Sequence changes at a modelled nanobody interface with the ribosomal protein bS6

Target, small ribosomal subunit protein bS6 from bacteria: MPLYETMLIARQDLSPAQVDELAAGYAKIITDGDGTVLKTDNWGLKTLGYRIQKNKKGHYVLFNFDTQSPALLEMERLMRLSEDVLRYISVKVDAFAVEEEEPETTDEKKEAA
Binder, the starting nanobody (VHH): QVQLVESGGSLVQPGGSLRLSCAASGRTSSLQTTGWFRQAPGKEREFVAAIILAFEDTNYADSAKGRFTLSRDNTKNTVYLQMNSLKPDDTAVYYCAAVARLTLSANPNAYTYWGQGTQVTVSS

Folding the sequences together gives this model.
């Protein structure tokens, strides 16, 4: 059960709503491929470490996926073709001993509810 | 299987500059982020800065912004922290941290690997 982390940098000119829609579209590719989106974390508009295609800033979105590589590769293929995506990277993450529970519900705290 | 070794800590005068190094060895190809933290005596560990290695995107604590700069030497698996305009409040043990995750988190718990620290002392 491979885990991946993908960072997407979208062009500066997109509105926050457009960035959310873009991110949801890529997340859907993963779920359509029977993967799970564990997290979508929009970091907002940030200054790039270096300029990409004359952009000085970009919208950063971080995804955590639980998915097989074919779905990930298809998502990346579409990111590479997109005019809205300046850069992306996916990294394989080591397996976790966590079942995607609530935050702060690790080995000590339980929800007694 | 990743080892981090900090170096470059020393005694400097207020207003001075110092460059810290964090050299990574072992299975470093999985590392995505290197961060710097510091801990003054009797205080809690405090975030200083982080860099995502592939993109060189950075996050700086407010106390470091404008004075400290992260950079990397790809060929040596080394990240540098250039510290300028040093103040007595910068006195601390500086720790290098790294993780196989794309993060600029200020939370120490986001980092898997830690060095043993290098002492920086800013004193007149």
């Amino acid at each position: 059960m491979p885990l991946y982390e993908t960072m997407l940098i979208a062009r500066q000119d997109l509105s926050p709503a457009q960035v959310d829609e873009l991110a949801a579209g890529y997340a859907k590719i993963i779920t359509d491929g029977d993967g799970t989106v564990l997290k979508t974390d929009n970091w907002g508009l940030k200054t790039l470490g270096y300029r990409i295609q004359k952009n000085k800033k970009g919208h950063y979105v971080l995804f955590n996926f639980d998915t097989q590589s074919p779905a990930l590769l298809e998502m990346e293929r579409l990111m590479r073709l997109s005019e809205d995506v300046l850069r992306y990277i996916s990294v394989k993450v080591d397996a976790f001993a966590v079942e995607e529970e609530e935050p702060e519900t690790t080995d000590e705290k339980k929800e007694a509810a | 299987q990743v080892q981090l070794v900090e170096s470059g800590g020393s005694l400097v005068q207020p207003g001075g500059s110092l460059r810290l190094s964090c050299a990574a060895s072992g299975r470093t190809s999985s590392l995505q982020t290197t961060g710097w933290f510091r801990q003054a005596p009797g205080k809690e560990r405090e975030f200083v800065a982080a860099i995502i290695l592939a993109f060189e995107d950075t996050n700086y604590a407010d106390s470091a912004k404008g004075r400290f700069t992260l950079s990397r030497d790809n060929t040596k698996n080394t990240v540098y922290l250039q510290m300028n305009s040093l103040k007595p409040d910068d006195t601390a043990v500086y720790y290098c941290a790294a993780v196989a995750r794309l993060t600029l988190s200020a939370n120490p718990n986001a980092y898997t690997y830690w060095g043993q620290g290098t002492q920086v002392t800013v004193s007149s």

bS6 is a protein of the small subunit of the bacterial ribosome. Residues are numbered sequentially along each chain shown, so the nanobody numbers do not follow an antibody scheme. All structures and outcomes described here were computed, the outcomes from predicted interface scores, and none has been measured in an experiment.

The modelled site on bS6 combined a strand surface with a neighboring loop. The strands supplied greasy residues (M7, I9, L62, I89 and V91), the aromatic rings of W43 and Y60, and the charged residues E5, K46 and R87. The loop ran from V93 to E100. In the starting design, Q32 in CDR1 lay against V91. In CDR2, I52 rested on W43, F55 was buried among M7, I9, R87, Y88 and I89, and D57 hydrogen-bonded to Y60 and to the backbone of G49. In CDR3, R101 formed a salt bridge with E5 and touched V93 and F96, the backbone of L102 hydrogen-bonded to E5 while its side chain met E5, L62, I89 and V91, and L104 covered W43.

1. Trial 1 introduced the mutation R101K in CDR3. The binder's R101 paired with the target's E5 and lay against V93 and F96. Predicted binding was strongly reduced, and the starting design remained the current lead. The lysine variant gave no reliable placement on bS6, so its contacts could not be read. Since lysine keeps the positive charge, charge alone was probably not what made arginine suitable here.

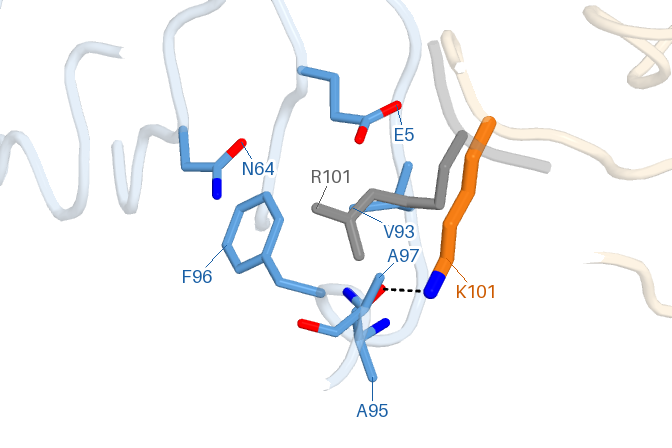
Close-up of R101K, with the old side chain in gray, the new one in orange and target residues including E5, V93, A95 and F96 in blue. The close-ups each come from a single predicted structure, whose polar contacts are dashed; the discussion ignores those that don't recur across predictions.

2. Trial 2 tested L102R, one position along CDR3. L102 packed against E5, L62, I89 and V91 of the target, and its backbone hydrogen-bonded to E5. The variant came out far behind in the prediction, leaving the starting design in the lead. The model did not settle on a trustworthy interface. A likely reason is that a charged side chain was poorly suited to the greasy surface formed by L62, I89 and V91.

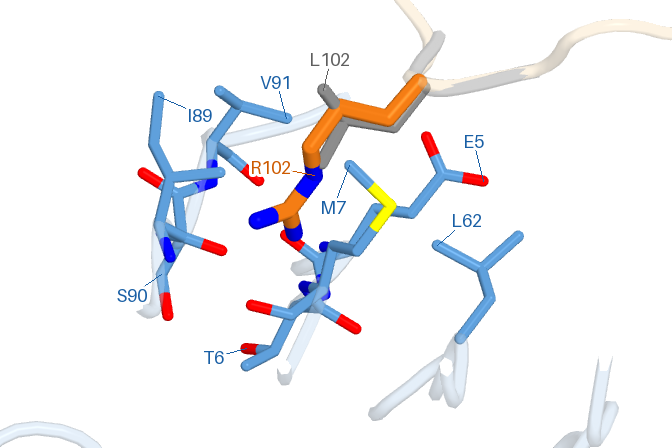
Close-up of L102R, laid onto the earlier design's pose, with target residues including E5, M7, L62, I89 and V91.

3. Trial 3 combined I52L in CDR2 with L104E in CDR3. Both original side chains packed on the target's W43. Predicted binding was improved, and both mutations were carried forward in the new current lead. L52 and E104 each kept the contact with W43, while the unchanged D57 gained a salt bridge with K46. The added negative charge may have suited the surroundings of K46, but the two mutations were not separated.

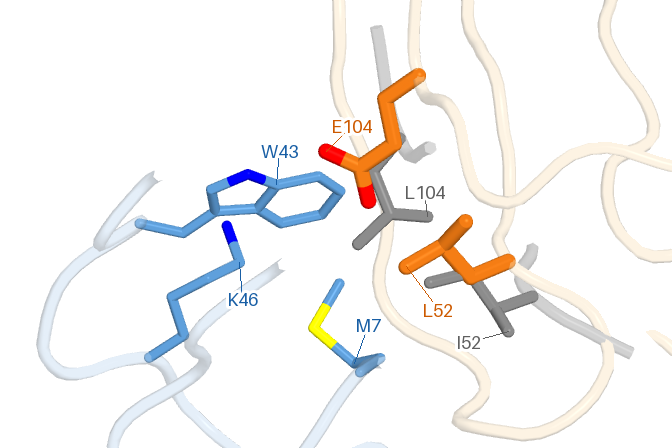
Close-up of I52L/L104E, with target residues M7, W43 and K46.

4. Trial 4 made the mutation N107G in CDR3. N107 had no steady contact with the target. Even so, predicted binding was strongly reduced, and the current lead was kept. No dependable pose was obtained for the variant. Lost target contacts cannot explain this; glycine's extra flexibility may have disturbed the shape of the loop.

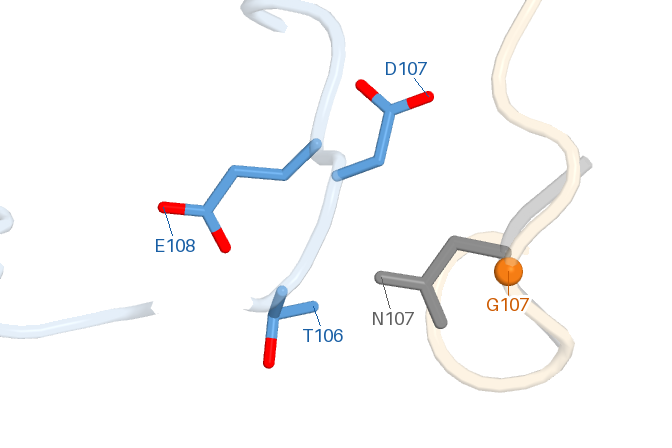
Close-up of N107G, laid onto the earlier design's pose, with target residues T106, D107 and E108.

5. Trial 5 replaced the recently introduced glutamate through E104A. In the current lead, E104 packed on W43. The alanine variant came out behind in the prediction and was not carried forward. A104 had no steady contact with bS6, the pose shifted, and the salt bridge between the binder's D57 and the target's K46 disappeared, although R101 gained a contact with F96. Alanine was probably too small to cover W43.

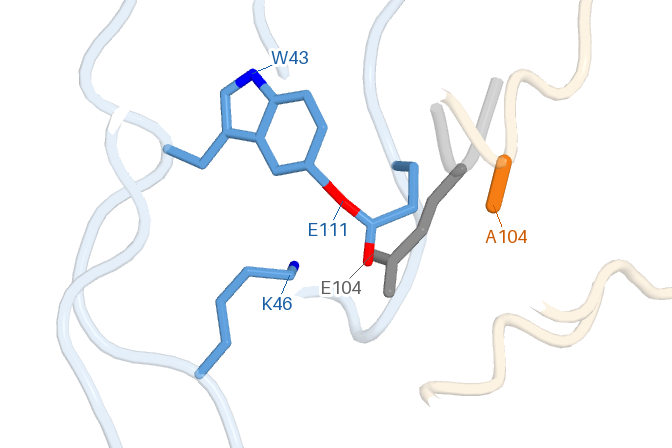
Close-up of E104A, with target residues W43, K46 and E111.

6. Trial 6 joined F55Y/D57N in CDR2 with R101S/N107Y in CDR3. F55 sat among M7, I9, Y60, R87 and I89; D57 touched Y60 and paired with K46; R101 paired with E5, touched V93 and hydrogen-bonded to the backbone of A95; N107 had no steady target contact. Predicted binding was strongly reduced, and the current lead stood. The interface could not be modelled with confidence. The set removed the charged partners of both K46 and E5, which may have contributed, but no single mutation can be blamed.

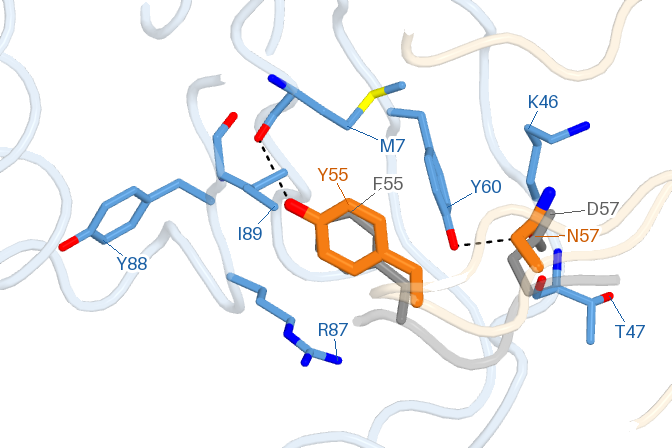
Close-up of F55Y/D57N from this trial, with target residues including M7, K46, Y60, R87 and I89.

7. Trial 7 paired A100L with R101S in CDR3. A100 made only slight contact with V91, whereas R101 held E5 by a salt bridge, touched V93 and hydrogen-bonded to the backbone of A95. In the prediction this pair fell behind the current lead, which was retained. L100 grazed E5 and V91, and S101 had only marginal contact with E5 and A97. Serine was probably too short to replace the polar contacts of arginine, though the effect of A100L was not isolated.

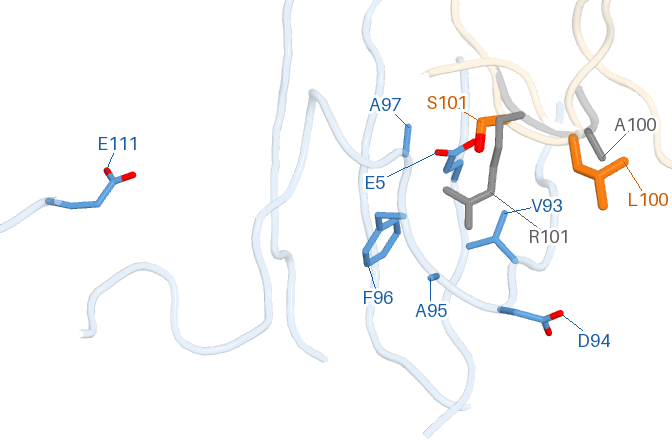
Close-up of A100L/R101S, with target residues including E5, V93, A95, F96 and A97.

8. Trial 8 brought together L52W/F55L in CDR2, T103H in CDR3 and A110V near its end. L52 packed on W43, and F55 on M7, I9, Y60, R87 and I89; T103 and A110 had no steady target contact. Predicted binding was reduced by a large margin, so none of the four was kept. The model gave no firm placement. Leucine in place of F55 may have filled the greasy patch less well, but the trial cannot assign the loss to one mutation.

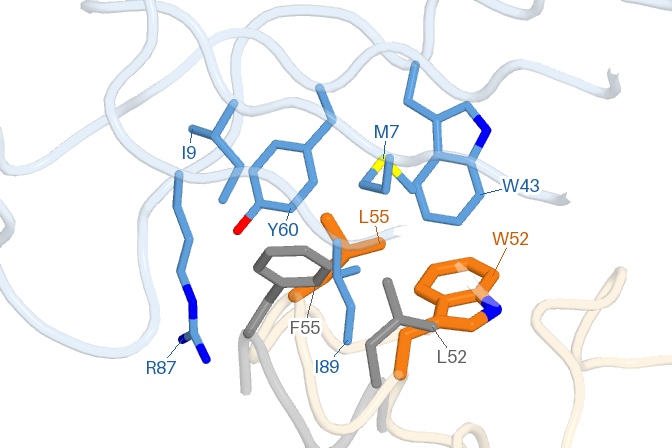
Close-up of L52W/F55L from this trial, laid onto the earlier design's pose, with target residues including M7, I9, W43, Y60 and I89.

9. Trial 9 changed one CDR2 residue, D57Y. D57 touched K46 and Y60 and formed a salt bridge with K46. The variant came out ahead in the prediction, and Y57 entered the current lead. The tyrosine packed on W43, K46 and Y60, and R101 gained a contact with F96. The broad aromatic side chain probably compensated for the lost charge pair by covering more of this surface.

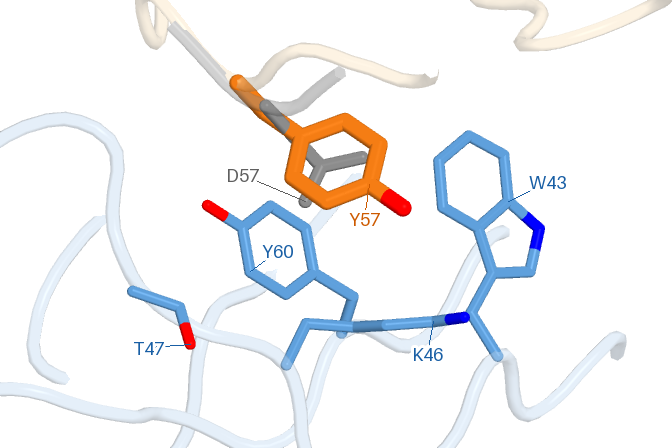
Close-up of D57Y, with target residues W43, K46, T47 and Y60.

10. Trial 10 spread Q32I/L52R/F55I/A100I over the three CDRs. Q32 packed on V91, L52 on W43, and F55 on M7, I9, R87 and I89, while A100 lightly touched V91 and V93. Predicted binding was strongly reduced, and the current lead did not change. No reliable interface was returned. The loss of F55's aromatic ring is one plausible cause, but the four effects remain entangled.

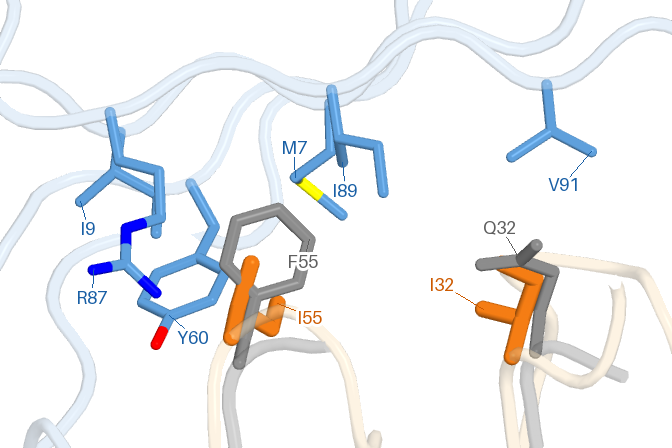
Close-up of Q32I/F55I from this trial, with target residues including M7, I9, Y60, I89 and V91.

11. Trial 11 combined A54E/E56W in CDR2 with A100F/E104V in CDR3. The backbone of A54 hydrogen-bonded to R87, E56 packed on Y50, A100 lightly touched V91 and V93, and E104 packed on W43. Predicted binding was reduced, and the set was dropped. E54 kept the backbone hydrogen bond, formed a salt bridge with R87 and touched I89; W56 covered G49 and Y50; F100 made slight contact with V91; V104 stayed on W43. The pose shifted, and F55 gained Y60. These contacts do not explain the decline.

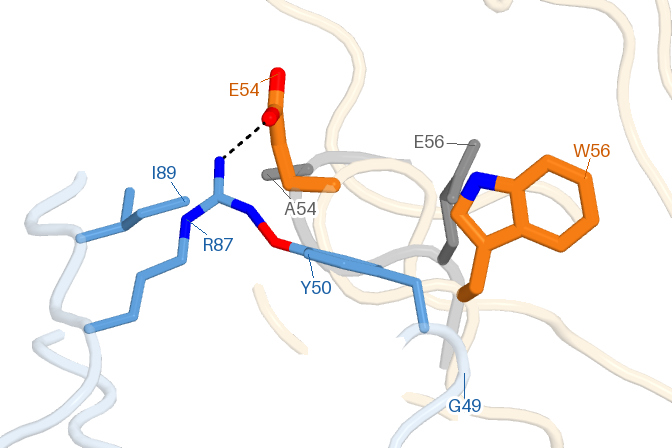
Close-up of A54E/E56W from this trial, with target residues G49, Y50, R87 and I89.

12. Trial 12 returned to CDR2 with Y57K. Y57 packed on W43, K46 and Y60. The lysine variant was predicted to bind less well, and tyrosine was retained. K57 still touched K46 and Y60 but no longer W43. Losing the aromatic ring while placing a positive charge beside K46 was probably unfavorable.

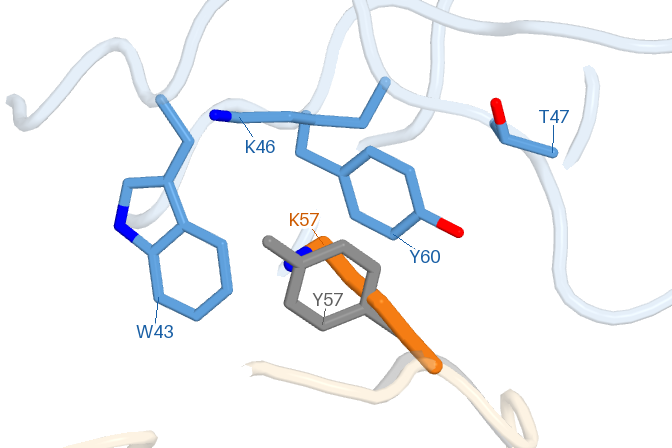
Close-up of Y57K, with target residues W43, K46, T47 and Y60.

13. Trial 13 joined A54R in CDR2 with R101N/L102F/E104Y in CDR3. The backbone of A54 hydrogen-bonded to R87; R101 paired with E5, touched V93 and F96 and hydrogen-bonded to the backbone of A95; L102 packed on E5, L62 and V91, with a backbone hydrogen bond to E5; E104 covered W43. Predicted binding was improved, and all four mutations joined the current lead. R54 kept the backbone bond and added I89. N101 hydrogen-bonded to E5 and to the backbone of A95 and touched A97. F102 kept its backbone bond and reached M7, L62, I89 and V91, while Y104 remained on W43. The pose shifted, and F55 gained Y60. The larger greasy surface of F102 may have helped, but the gain belongs to the set.

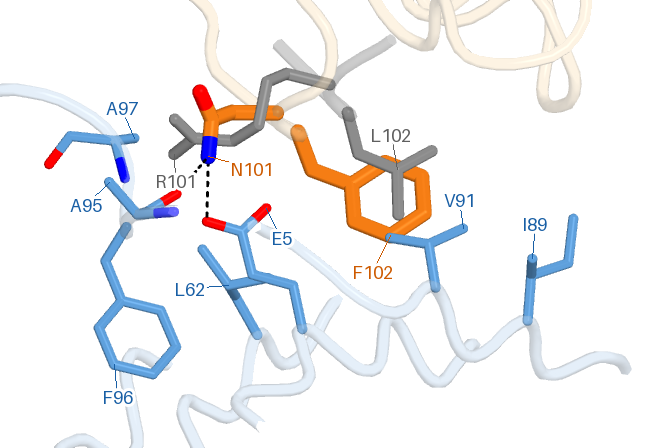
Close-up of R101N/L102F from this trial, with target residues including E5, L62, I89, V91 and A95.

14. Trial 14 made the mutation N109Y in CDR3. N109 had only slight contact with V98. Predicted binding was essentially unchanged, and the current lead was kept. Y109 also touched V98 only lightly, so the added aromatic ring apparently found little to pack against.

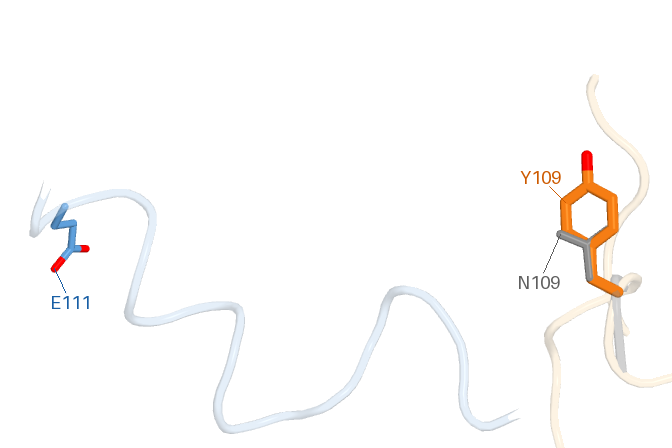
Close-up of N109Y, with target residue E111.

15. Trial 15 tested N107A. N107 lightly touched V98, E99 and E100. The prediction showed no meaningful difference, and asparagine stayed in the current lead. A107 packed on E100. Alanine is less flexible than glycine, which may be why this position accepted it.

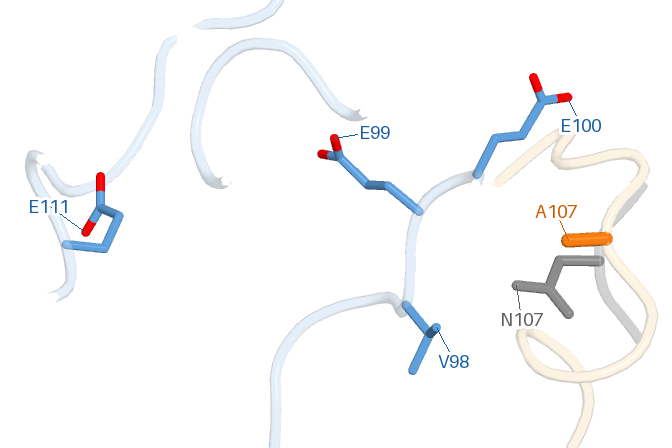
Close-up of N107A, with target residues V98, E99, E100 and E111.

16. Trial 16 changed Y104 to glutamate, Y104E. Y104 packed on W43. The mutation came out ahead in the prediction and was adopted. E104 kept the contact with W43 and formed a salt bridge with K46. That opposite-charge pairing probably accounts for the advantage over tyrosine.

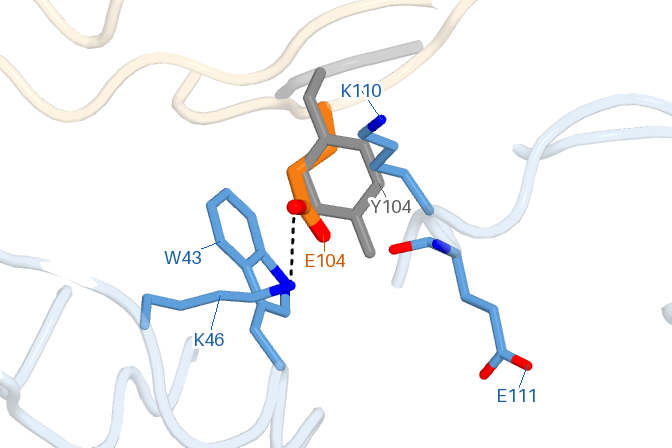
Close-up of Y104E, with target residues W43, K46, K110 and E111.

The design from trial 16 was the overall best, with predicted binding far stronger than that of the starting design. It carried I52L/A54R/D57Y/R101N/L102F/L104E.

Final design: QVQLVESGGSLVQPGGSLRLSCAASGRTSSLQTTGWFRQAPGKEREFVAAILLRFEYTNYADSAKGRFTLSRDNTKNTVYLQMNSLKPDDTAVYYCAAVANFTESANPNAYTYWGQGTQVTVSS

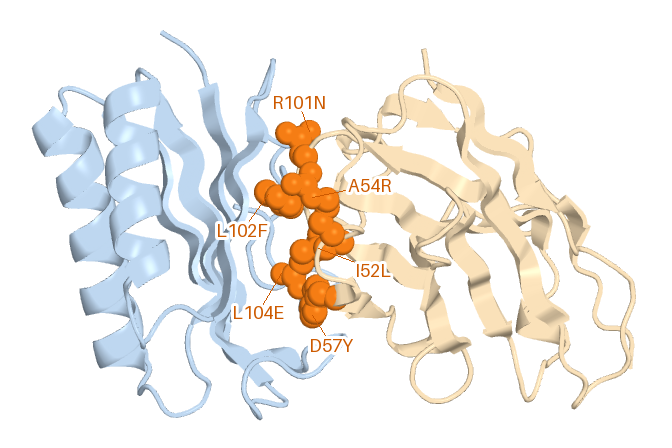
The whole final complex, with the target in pale blue, the binder in pale orange and the side chains that differ from the start as orange spheres.

Taken together, the predictions favored a binder that matched each part of this mixed surface. Position 104 needed to cover W43 and offer a negative charge to K46: glutamate surpassed alanine and tyrosine in single-mutation trials. Position 57 favored a broad aromatic side chain over W43, K46 and Y60, with tyrosine ahead of both aspartate and lysine. Position 102 called for a greasy side chain against L62, I89 and V91; arginine alone was strongly unfavorable, while phenylalanine succeeded only as part of a set. Position 55 kept its phenylalanine, since every set that replaced it failed, though none tested it alone.

At position 101, the predictions favored polar contact with E5 and the backbone of A95. Lysine alone failed, serine failed in combinations, and asparagine succeeded in one, so the preference for asparagine over arginine remains unproven. Leucine at 52 and arginine at 54 likewise arrived in successful sets without being isolated. Position 107 accepted alanine but not glycine, and tyrosine at 109 added nothing. The clearest things to avoid were a positive charge at 57 or 102, a side chain at 104 too small to reach W43, and glycine at 107.